Interviewer: The target is a MobA-like NTP transferase domain-containing protein from the Patescibacteria group.

Target sequence: MKKIKTSVYWKNMESKNKIRIVILAAGKGTRMKSEMPKVLVKLNGKPMIRHLLDSVHKSNIDEKPIIVVGYKKEEIMKELGDKYQYVVQEEQLGTGHAVMSAESILLNNTDNIMVLPSDHPFISPETIKKLSEKHLESGAKITMATTKLPDFEGWRSAFYTSFSRIVRDENSKIIKDVQFRDTNEEEKKITEVNPIYFCFEAKWLWKKLKTLKTDNDQKQYYLTDVIKIAMEENQKIESINIDAHEALAANSQEELEILEKLIV

Starting minibinder: MQELLDEAREVFEILFEEAENEDERWYVAFAYLQFRENARSASDEEELEEIAESYFEAADEFKRERRRRNRRR

Predicted starting complex, target first:
């Protein structure tokens, strides 16, 4: 009854409620105009990916997150070392394809998968925890972070056309994410915007990734198309709110310099 | 196309310098970074022009609000 039974019991519970973190780091980052991979370009003296990884470690959600690598993978592995699992995205065919690369490690080994992009360095450990907790407590197929703006008045009108809108029904159920161009007048007024950072039920995710098509202009498998499928299927989707500060990303040296101005 | 991006950068620099507090600086930067992401995702030149016009209009509103605050002082 003692340690052996308790150990087996906890092992079964942990596997059933397990979250594994997948970090998308395969992109070339050509707009950075650097010979090094985008994620290793320094933000305030520290490689951009290390800002994210520090938050992942402090969250205590996954001891050994999976890093999806591609472009210059040897440099990334040398920098980060053996504290992580690595999977190789052989061809950069989109964010959904990057997540597919992790299936070989994660299939039947976790109930839930959190996907974090490596070019969003400001997510906090608290947000990672909150996203995990909301996902596990709700049993949702997808849990996501959204930015909730106070209004679109005055200078905040700069955001009015910039974001998609999270549409909810009368019971606050998330039913669609509508690009601004496709919004009606009531939807334009919605101040919950821009889903980012996602946690998925793993079995459902692997199944839906196999259904993705590349009929978009970029001929790529986008992870956001999986989210669209969930909304069309009326799946349970939950959210947490984050501040705009946590949603910032950098995709060029110019944008990285802007982020550095904000940190100081 | 590049002319619109250069103009938007110049506008951003002006707004960032004019921001009065940390919240305004964060939001001015957020708006510009979101504009750049939207511009990268534009499917054609017409969409890019719409995105740029929206950004410039919002920047003008920021400047008008700034002037209103200064007159009250």
């Amino acid at each position: 009854m003692k340690k052996i039974k308790t150990s087996v019991y906890w092992k079964n519970m942990e596997s059933k409620n397990k979250i594994r973190i997948v970090i998308l780091a395969a992109g070339k980052g050509t707009r950075m105009k650097s010979e090094m991979p985008k994620v290793l370009v320094k933000l305030n003296g520290k490689p951009m990916i290390r800002h994210l990884l520090d938050s992942v470690h402090k969250s205590n959600i996954d001891e050994k997150p999976i890093i999806v690598v591609g472009y210059k993978k040897e440099e990334i592995m040398k920098e980060l070392g053996d504290k992580y699992q690595y999977v190789v995205q052989e061809e950069q065919l989109g964010t959904g394809h990057a997540v597919m690369s992790a299936e070989s490690i994660l299939l039947n080994n976790t109930d839930n998968i959190m996907v974090l992009p490596s070019d969003h360095p400001f997510i906090s450990p608290e947000t990672i925890k909150k996203l995990s907790e909301k996902h596990l407590e709700s049993g949702a197929k997808i849990t996501m972070a959204t930015t909730k703006l106070p209004d679109f008045e005055g200078w905040r009108s700069a955001f009015y056309t910039s974001f998609s809108r999270i549409v909810r029904d009368e019971n606050s159920k998330i039913i669609k994410d509508v690009q601004f161009r496709d919004t009606n007048e009531e939807e334009k007024k919605i101040t919950e915007v821009n889903p980012i950072y996602f946690c998925f039920e793993a079995k459902w995710l692997w199944k839906k990734l196999k259904t993705l098509k590349t009929d978009n202009d970029q001929k790529q498998y986008y992870l956001t198309d999986v989210i669209k499928i969930a909304m069309e299927e009326n799946q349970k989707i939950e959210s947490i709110n984050i501040d705009a500060h946590e949603a910032l990303a950098a995709n060029s040296q110019e944008e990285l310099e802007i982020l550095e101005k904000l940190i100081v | 196309m590049q002319e619109l991006l250069d103009e938007a950068r110049e506008v951003f620099e002006i707004l960032f310098e004019e921001a009065e507090n940390e919240d305004e600086r964060w939001y001015v930067a957020f708006a510009y970074l979101q504009f750049r992401e939207n511009a990268r995702s534009a499917s054609d030149e017409e969409e890019l022009e719409e995105i740029a016009e929206s950004y410039f209009e919002a920047a003008d509103e920021f400047k008008r609000e700034r002037r209103r605050r200064n007159r009250r002082r």

Designer: Every structure and binding outcome here is computed rather than measured.

Interviewer: The first candidate carries Trp26→Ile, Arg36→Leu and Ser41→Lys, all in the binder's second helix. Trp26 rests against target Phe122, His245, Leu248 and Leu262, Arg36 pairs with target Glu254 and Glu255, and Ser41 has no stable partner. Is predicted binding weaker, or stronger?

Designer: Stronger, the predictions say, so this becomes the template. Ile26 meets target Ala244 and His245, Leu36 lies against target Glu254, and Lys41 stays unengaged. Binder Glu37 gains a salt bridge to target Arg31. Smaller side chains may let the helix settle better, but no change is isolated.

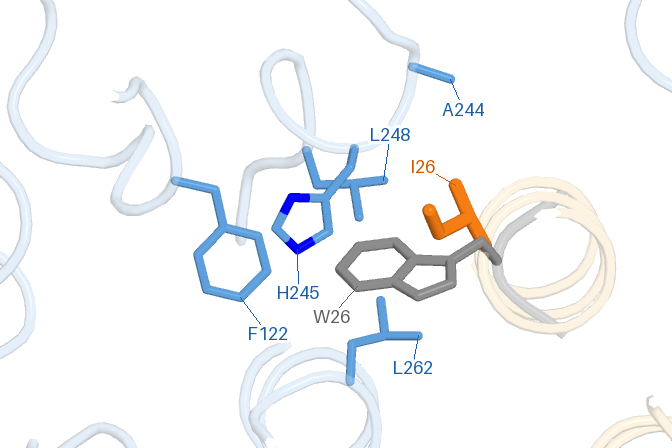
Trp26→Ile near target Ala244, His245 and Leu262, with the old side chain gray, the new orange and target residues blue. Only one of the repeated predictions is pictured each time, with dashes for its possible hydrogen bonds; a bond that most other predictions lack is treated as absent in the text.

Interviewer: Phe16 in the first helix touches target Lys261 and Leu262, and Glu61 in the third touches target Gly154 and Trp155. Do Phe16→Ser and Glu61→Gln raise the computed affinity?

Designer: No, predicted affinity falls sharply, and no reliable complex emerges. Serine probably cannot replace the ring's nonpolar surface.

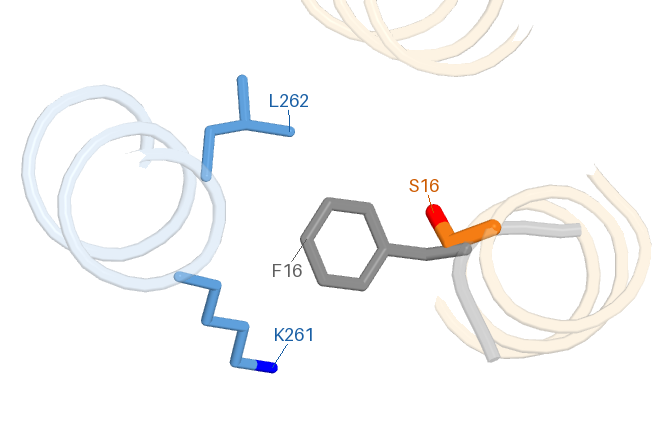
Phe16→Ser beside target Lys261 and Leu262.

Interviewer: Ala31 sits against target Phe159, and Arg40 against target Arg31, a like charge. What is the impact of Ala31→Lys with Arg40→Gln?

Designer: Modelled binding strength drops steeply, leaving the placement uncertain. Removing a repulsion should help, so I suspect lysine crowds an aromatic surface.

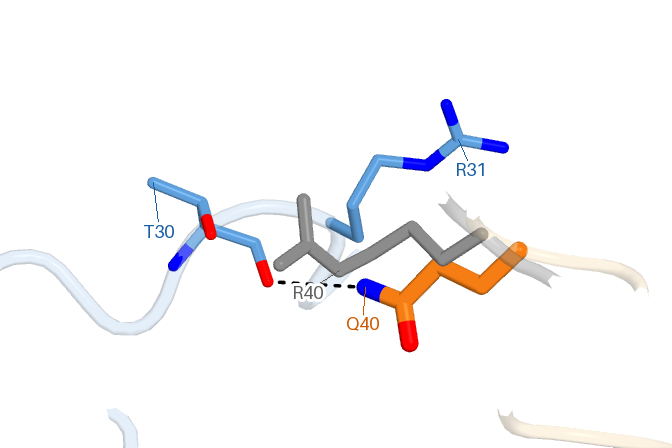
Arg40→Gln beside target Thr30 and Arg31.

Interviewer: Now Arg9→Ala, Leu33→Ile and Glu61→Asp. Arg9 bridges to target Glu254 and Glu257, Leu33 contacts target Glu255 and Ile258, and Glu61 meets target Gly154 and Trp155. Gain, loss, or wash?

Designer: A large predicted loss, with no trustworthy arrangement. Alanine cannot form salt bridges, and isoleucine's branch near the backbone may fit poorly.

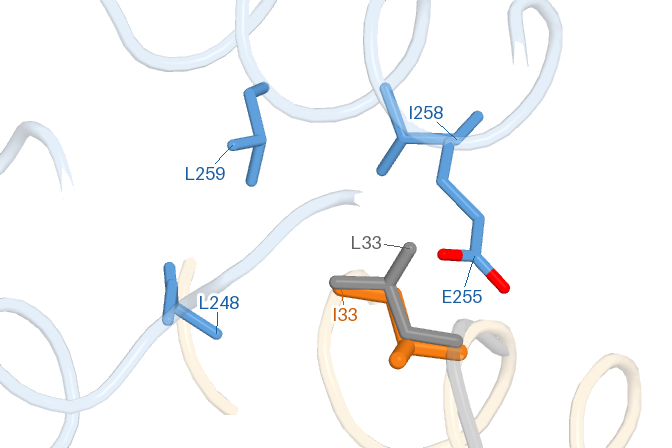
Leu33→Ile laid onto the earlier design's pose, near target Glu255 and Ile258.

Interviewer: Phe12 touches target Ile258 and Lys261, Glu13 pairs with that lysine, and Tyr27 meets target Leu149, Trp155 and Ala244. With Phe12→Leu, Glu13→Gln and Tyr27→Ile, is predicted binding weaker than the template's, or stronger?

Designer: Much weaker, the predictions suggest; the binder finds no convincing position. Two rings and a charge disappear together, so the cause is unclear.

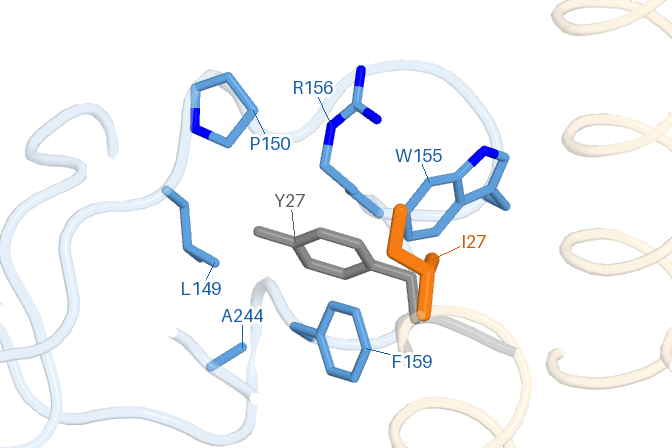
Tyr27→Ile laid onto the earlier design's pose, near target Leu149, Trp155 and Ala244.

Interviewer: Are Arg9→Phe and Leu33→Ser predicted to be gain-of-affinity changes? They replace the partners of target Glu254 and Glu257, and of target Glu255 and Ile258.

Designer: No, computed affinity is far lower, and the docking is unresolved. Phenylalanine offers the acids no charge, and serine likely leaves target Ile258 less covered.

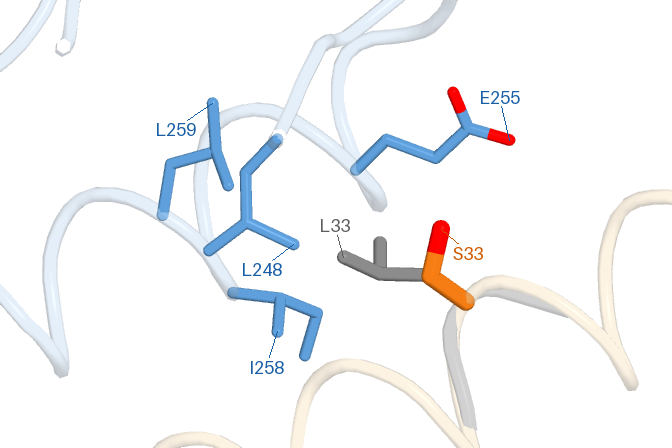
Leu33→Ser laid onto the earlier design's pose, near target Glu255 and Ile258.

Interviewer: Ile26 contacts target Ala244 and His245; Phe30, target Phe159, Phe163, Ala244 and Leu248; Ala58, target Trp155 and Ala158. How do Ile26→Leu, Phe30→Val and Ala58→Ile affect modelled binding?

Designer: Predicted strength decreases greatly, without a dependable structure. Valine may be too short for that hydrophobic patch, or isoleucine too bulky at 58.

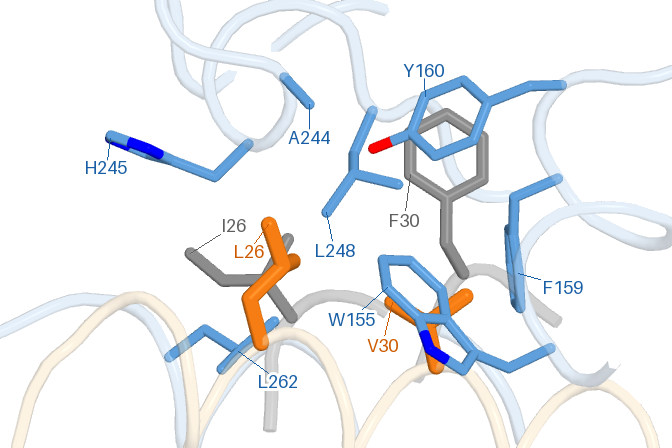
Phe30→Val and Ile26→Leu near target Phe159, Ala244, His245 and Leu248.

Interviewer: Quick check on Ile26→Tyr, Leu33→Tyr and Glu61→Asp, at the contacts with target His245, Ile258 and Trp155 respectively: gain, loss, or wash?

Designer: A heavy computed loss, with no settled binding mode. Tyrosine may overfill position 33, though the other changes could contribute.

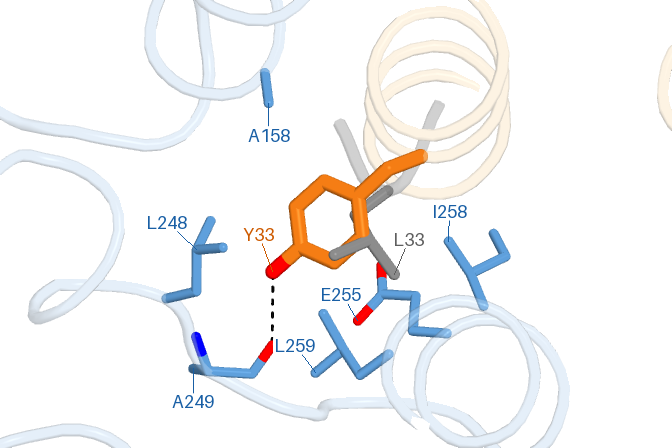
Leu33→Tyr near target Leu248, Glu255 and Ile258.

Interviewer: Ile26 lies by target Ala244 and His245, Gln34 touches target Ser162, and Glu65 pairs with target Arg156. Is expected binding weaker or stronger with Ile26→Lys, Gln34→Ala and Glu65→Lys?

Designer: Far weaker, in all likelihood, and the predicted geometry is unreliable. Lys65 plausibly turns attraction into repulsion, while Lys26 brings charge to a largely nonpolar spot.

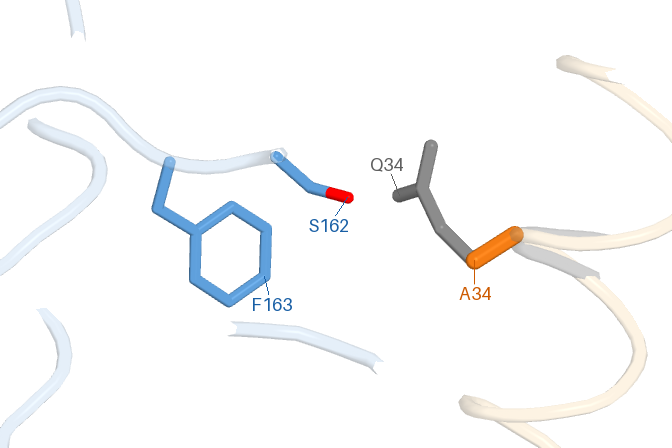
Gln34→Ala laid onto the earlier design's pose, beside target Ser162 and Phe163.

Interviewer: Do Tyr27→Glu and Gln34→Thr improve the modelled affinity? Tyr27 lies against target Leu149, Trp155 and Ala244, and Gln34 against target Ser162.

Designer: Yes, predicted affinity improves, and both enter the template. Glu27 forms a salt bridge with target Arg156 and touches target Phe159. Thr34 hydrogen-bonds to target Ser162 and also meets Phe159. Each seems to combine a matched polar partner with nonpolar contact, though their shares cannot be separated.

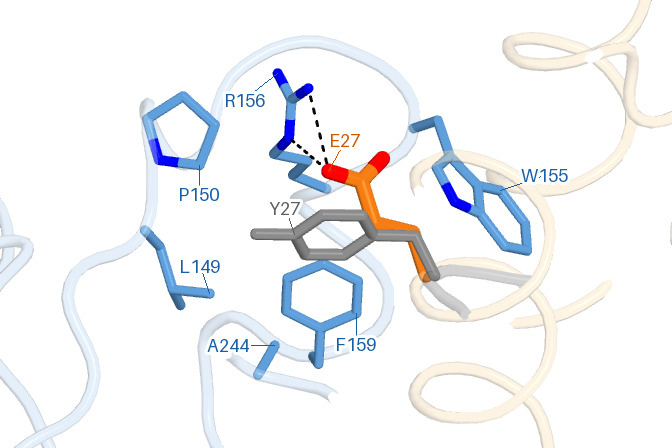
Tyr27→Glu near target Trp155, Arg156 and Phe159.

Interviewer: Glu37 pairs with target Arg31 but lies near target Glu255, Glu61 now touches only target Gly154, and Asn70 has no lasting contact. What is the impact of Glu37→Ala, Glu61→Val and Asn70→Lys?

Designer: Modelled binding strength decreases. Val61 adds target Trp155, but Ala37 and Lys70 hold nothing steadily. Binder Arg40 gains a bridge to target Glu255, while Arg9 loses target Glu257. Giving up Glu37's salt bridge may be the cost.

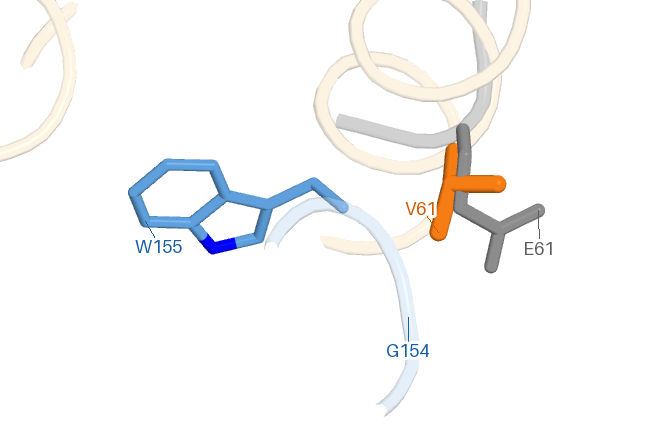
Glu61→Val beside target Gly154 and Trp155.

Interviewer: And Ala59→Val with Glu61→Val? Ala59 has no regular target partner, and Glu61 touches target Gly154. Gain, loss, or wash?

Designer: A predicted loss. Val59 stays unengaged, and Val61 reaches only target Gly154. Despite added contacts along the second helix, binder Phe12 and Glu13 lose target Lys261, and Arg9 loses target Glu257. Bulk at 59 might shift the helices.

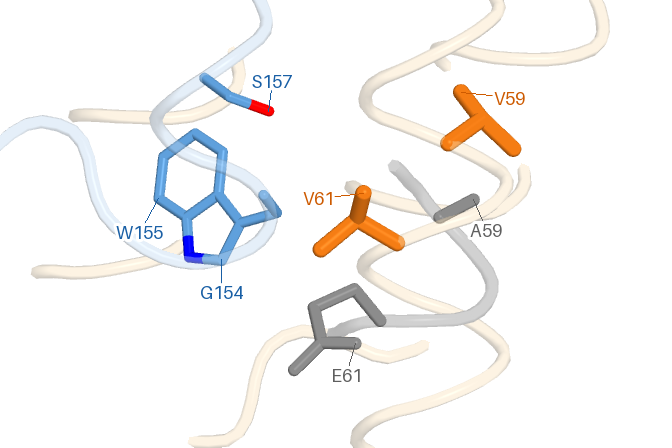
Glu61→Val and Ala59→Val near target Gly154, Trp155 and Ser157.

Interviewer: Ala29 rests on target Leu262, and Glu37 bridges to target Arg31. Would Ala29→Gly with Glu37→Ala make predicted binding weaker, or stronger?

Designer: It is expected to be much weaker, with no credible complex. Glycine removes a methyl contact and tends to loosen helices, probably compounding the missing salt bridge.

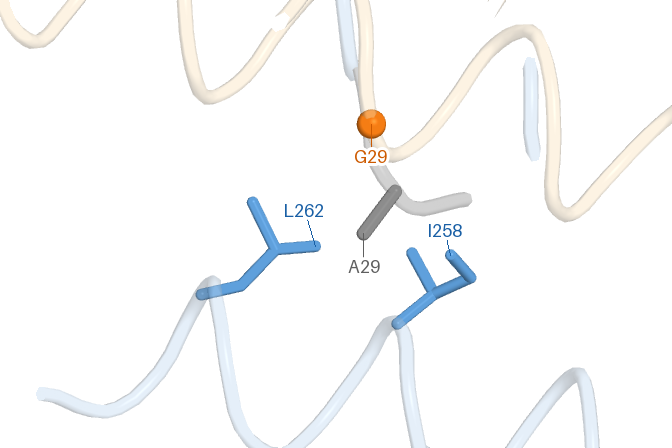
Ala29→Gly beside target Ile258 and Leu262.

Interviewer: Phe12 meets target Ile258 and Lys261; Phe30, target Phe159, Phe163, Ala244 and Leu248; Glu61, target Gly154. Do Phe12→Tyr, Phe30→Ile and Glu61→Val raise the predicted affinity?

Designer: Yes, computed affinity rises, making this the template. Tyr12 keeps the same partners, Ile30 keeps only the two phenylalanines, and Val61 touches target Gly154 and Trp155. Binder Glu27 gains a hydrogen bond to that tryptophan, while Phe16 loses target Leu262. The fit around the tryptophan may be better, but Val61 also appears in two candidates predicted to be weaker, so it cannot simply take the credit.

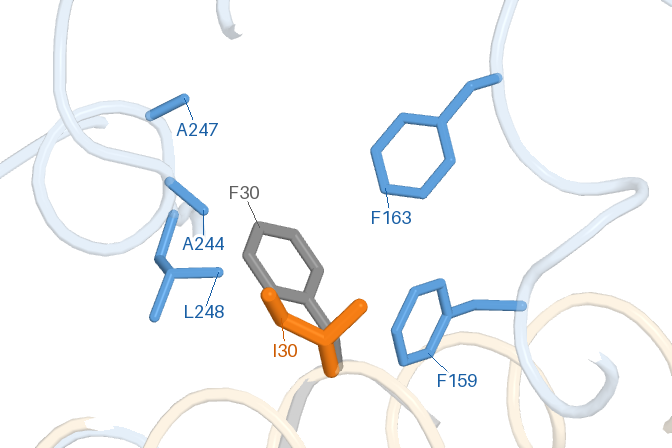
Phe30→Ile near target Phe159, Phe163 and Leu248.

Interviewer: Glu13 pairs with target Lys261, Thr34 contacts target Phe159 and Ser162, and Arg40 lies against target Arg31. How do Glu13→His, Thr34→Ser and Arg40→Phe affect computed binding?

Designer: Predicted strength falls a long way, and the binder's position is doubtful. Histidine gives up the negative charge, and serine keeps the hydroxyl but lacks the methyl that may suit target Phe159.

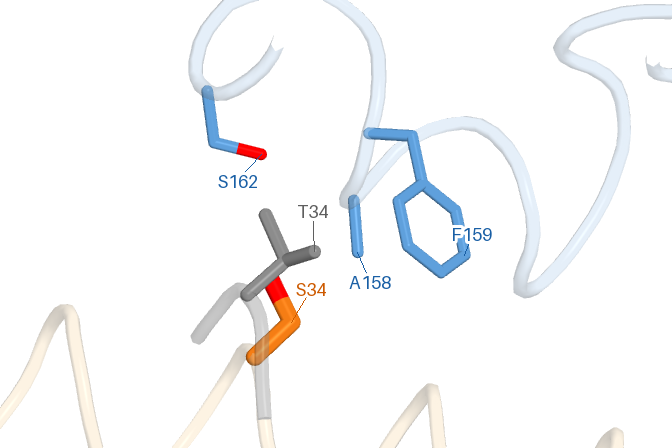
Thr34→Ser beside target Ala158, Phe159 and Ser162.

Interviewer: Glu27 engages target Trp155, Arg156 and Phe159, Leu36 touches target Glu254, and Glu65 only grazes target Gly154 and Trp155. Glu27→Arg, Leu36→Gly and Glu65→Lys: gain, loss, or wash?

Designer: A severe predicted loss, with no well-defined complex. Positive charges near target Arg156 probably repel it, and glycine may destabilize the central helix.

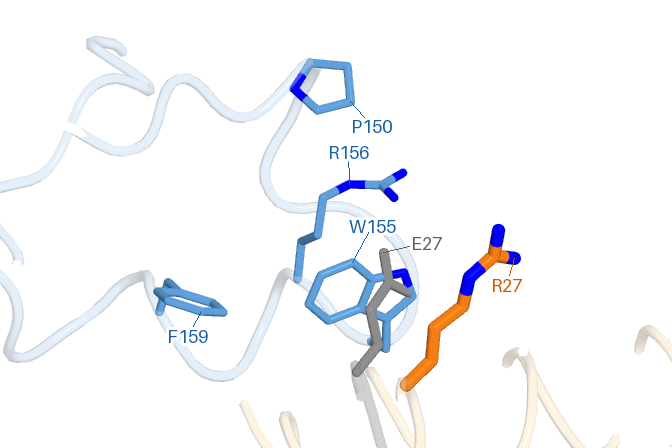
Glu27→Arg near target Trp155, Arg156 and Phe159.

Interviewer: Which design is best overall?

Designer: The current template, carrying Phe12→Tyr, Trp26→Ile, Tyr27→Glu, Phe30→Ile, Gln34→Thr, Arg36→Leu, Ser41→Lys and Glu61→Val. It is predicted to bind far better than the start, with a confidently modelled interface.

Final sequence: MQELLDEAREVYEILFEEAENEDERIEVAIAYLTFLENARKASDEEELEEIAESYFEAADVFKRERRRRNRRR

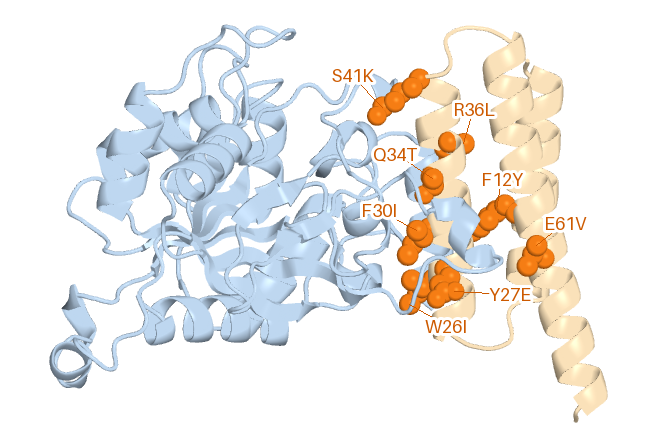
The whole final complex, target pale blue and binder pale orange, with side chains that differ from the start as orange spheres.

Interviewer: What does this target want from a binder?

Designer: The predictions favor a second helix with medium-sized nonpolar side chains: Ile26 by target His245, Ile30 on target Phe159 and Phe163, and Leu33 on target Ile258. Small alanines suit 29, 31 and 58. Aromatic residues at 12, 16 and 32 cover the target's Ile258 and Lys261 region, while Val61 and Phe62 meet target Trp155.

They also favor matched polar partners: Arg9 for target Glu254 and Glu257, Glu13 for target Lys261, Glu27 for target Arg156, Glu37 for target Arg31, and Thr34 for target Ser162.

They disfavor dropping those salt bridges, positive charge near target Arg156, glycine in the second helix, and replacing Leu33. Since every candidate combines changes, each single-position preference remains an inference.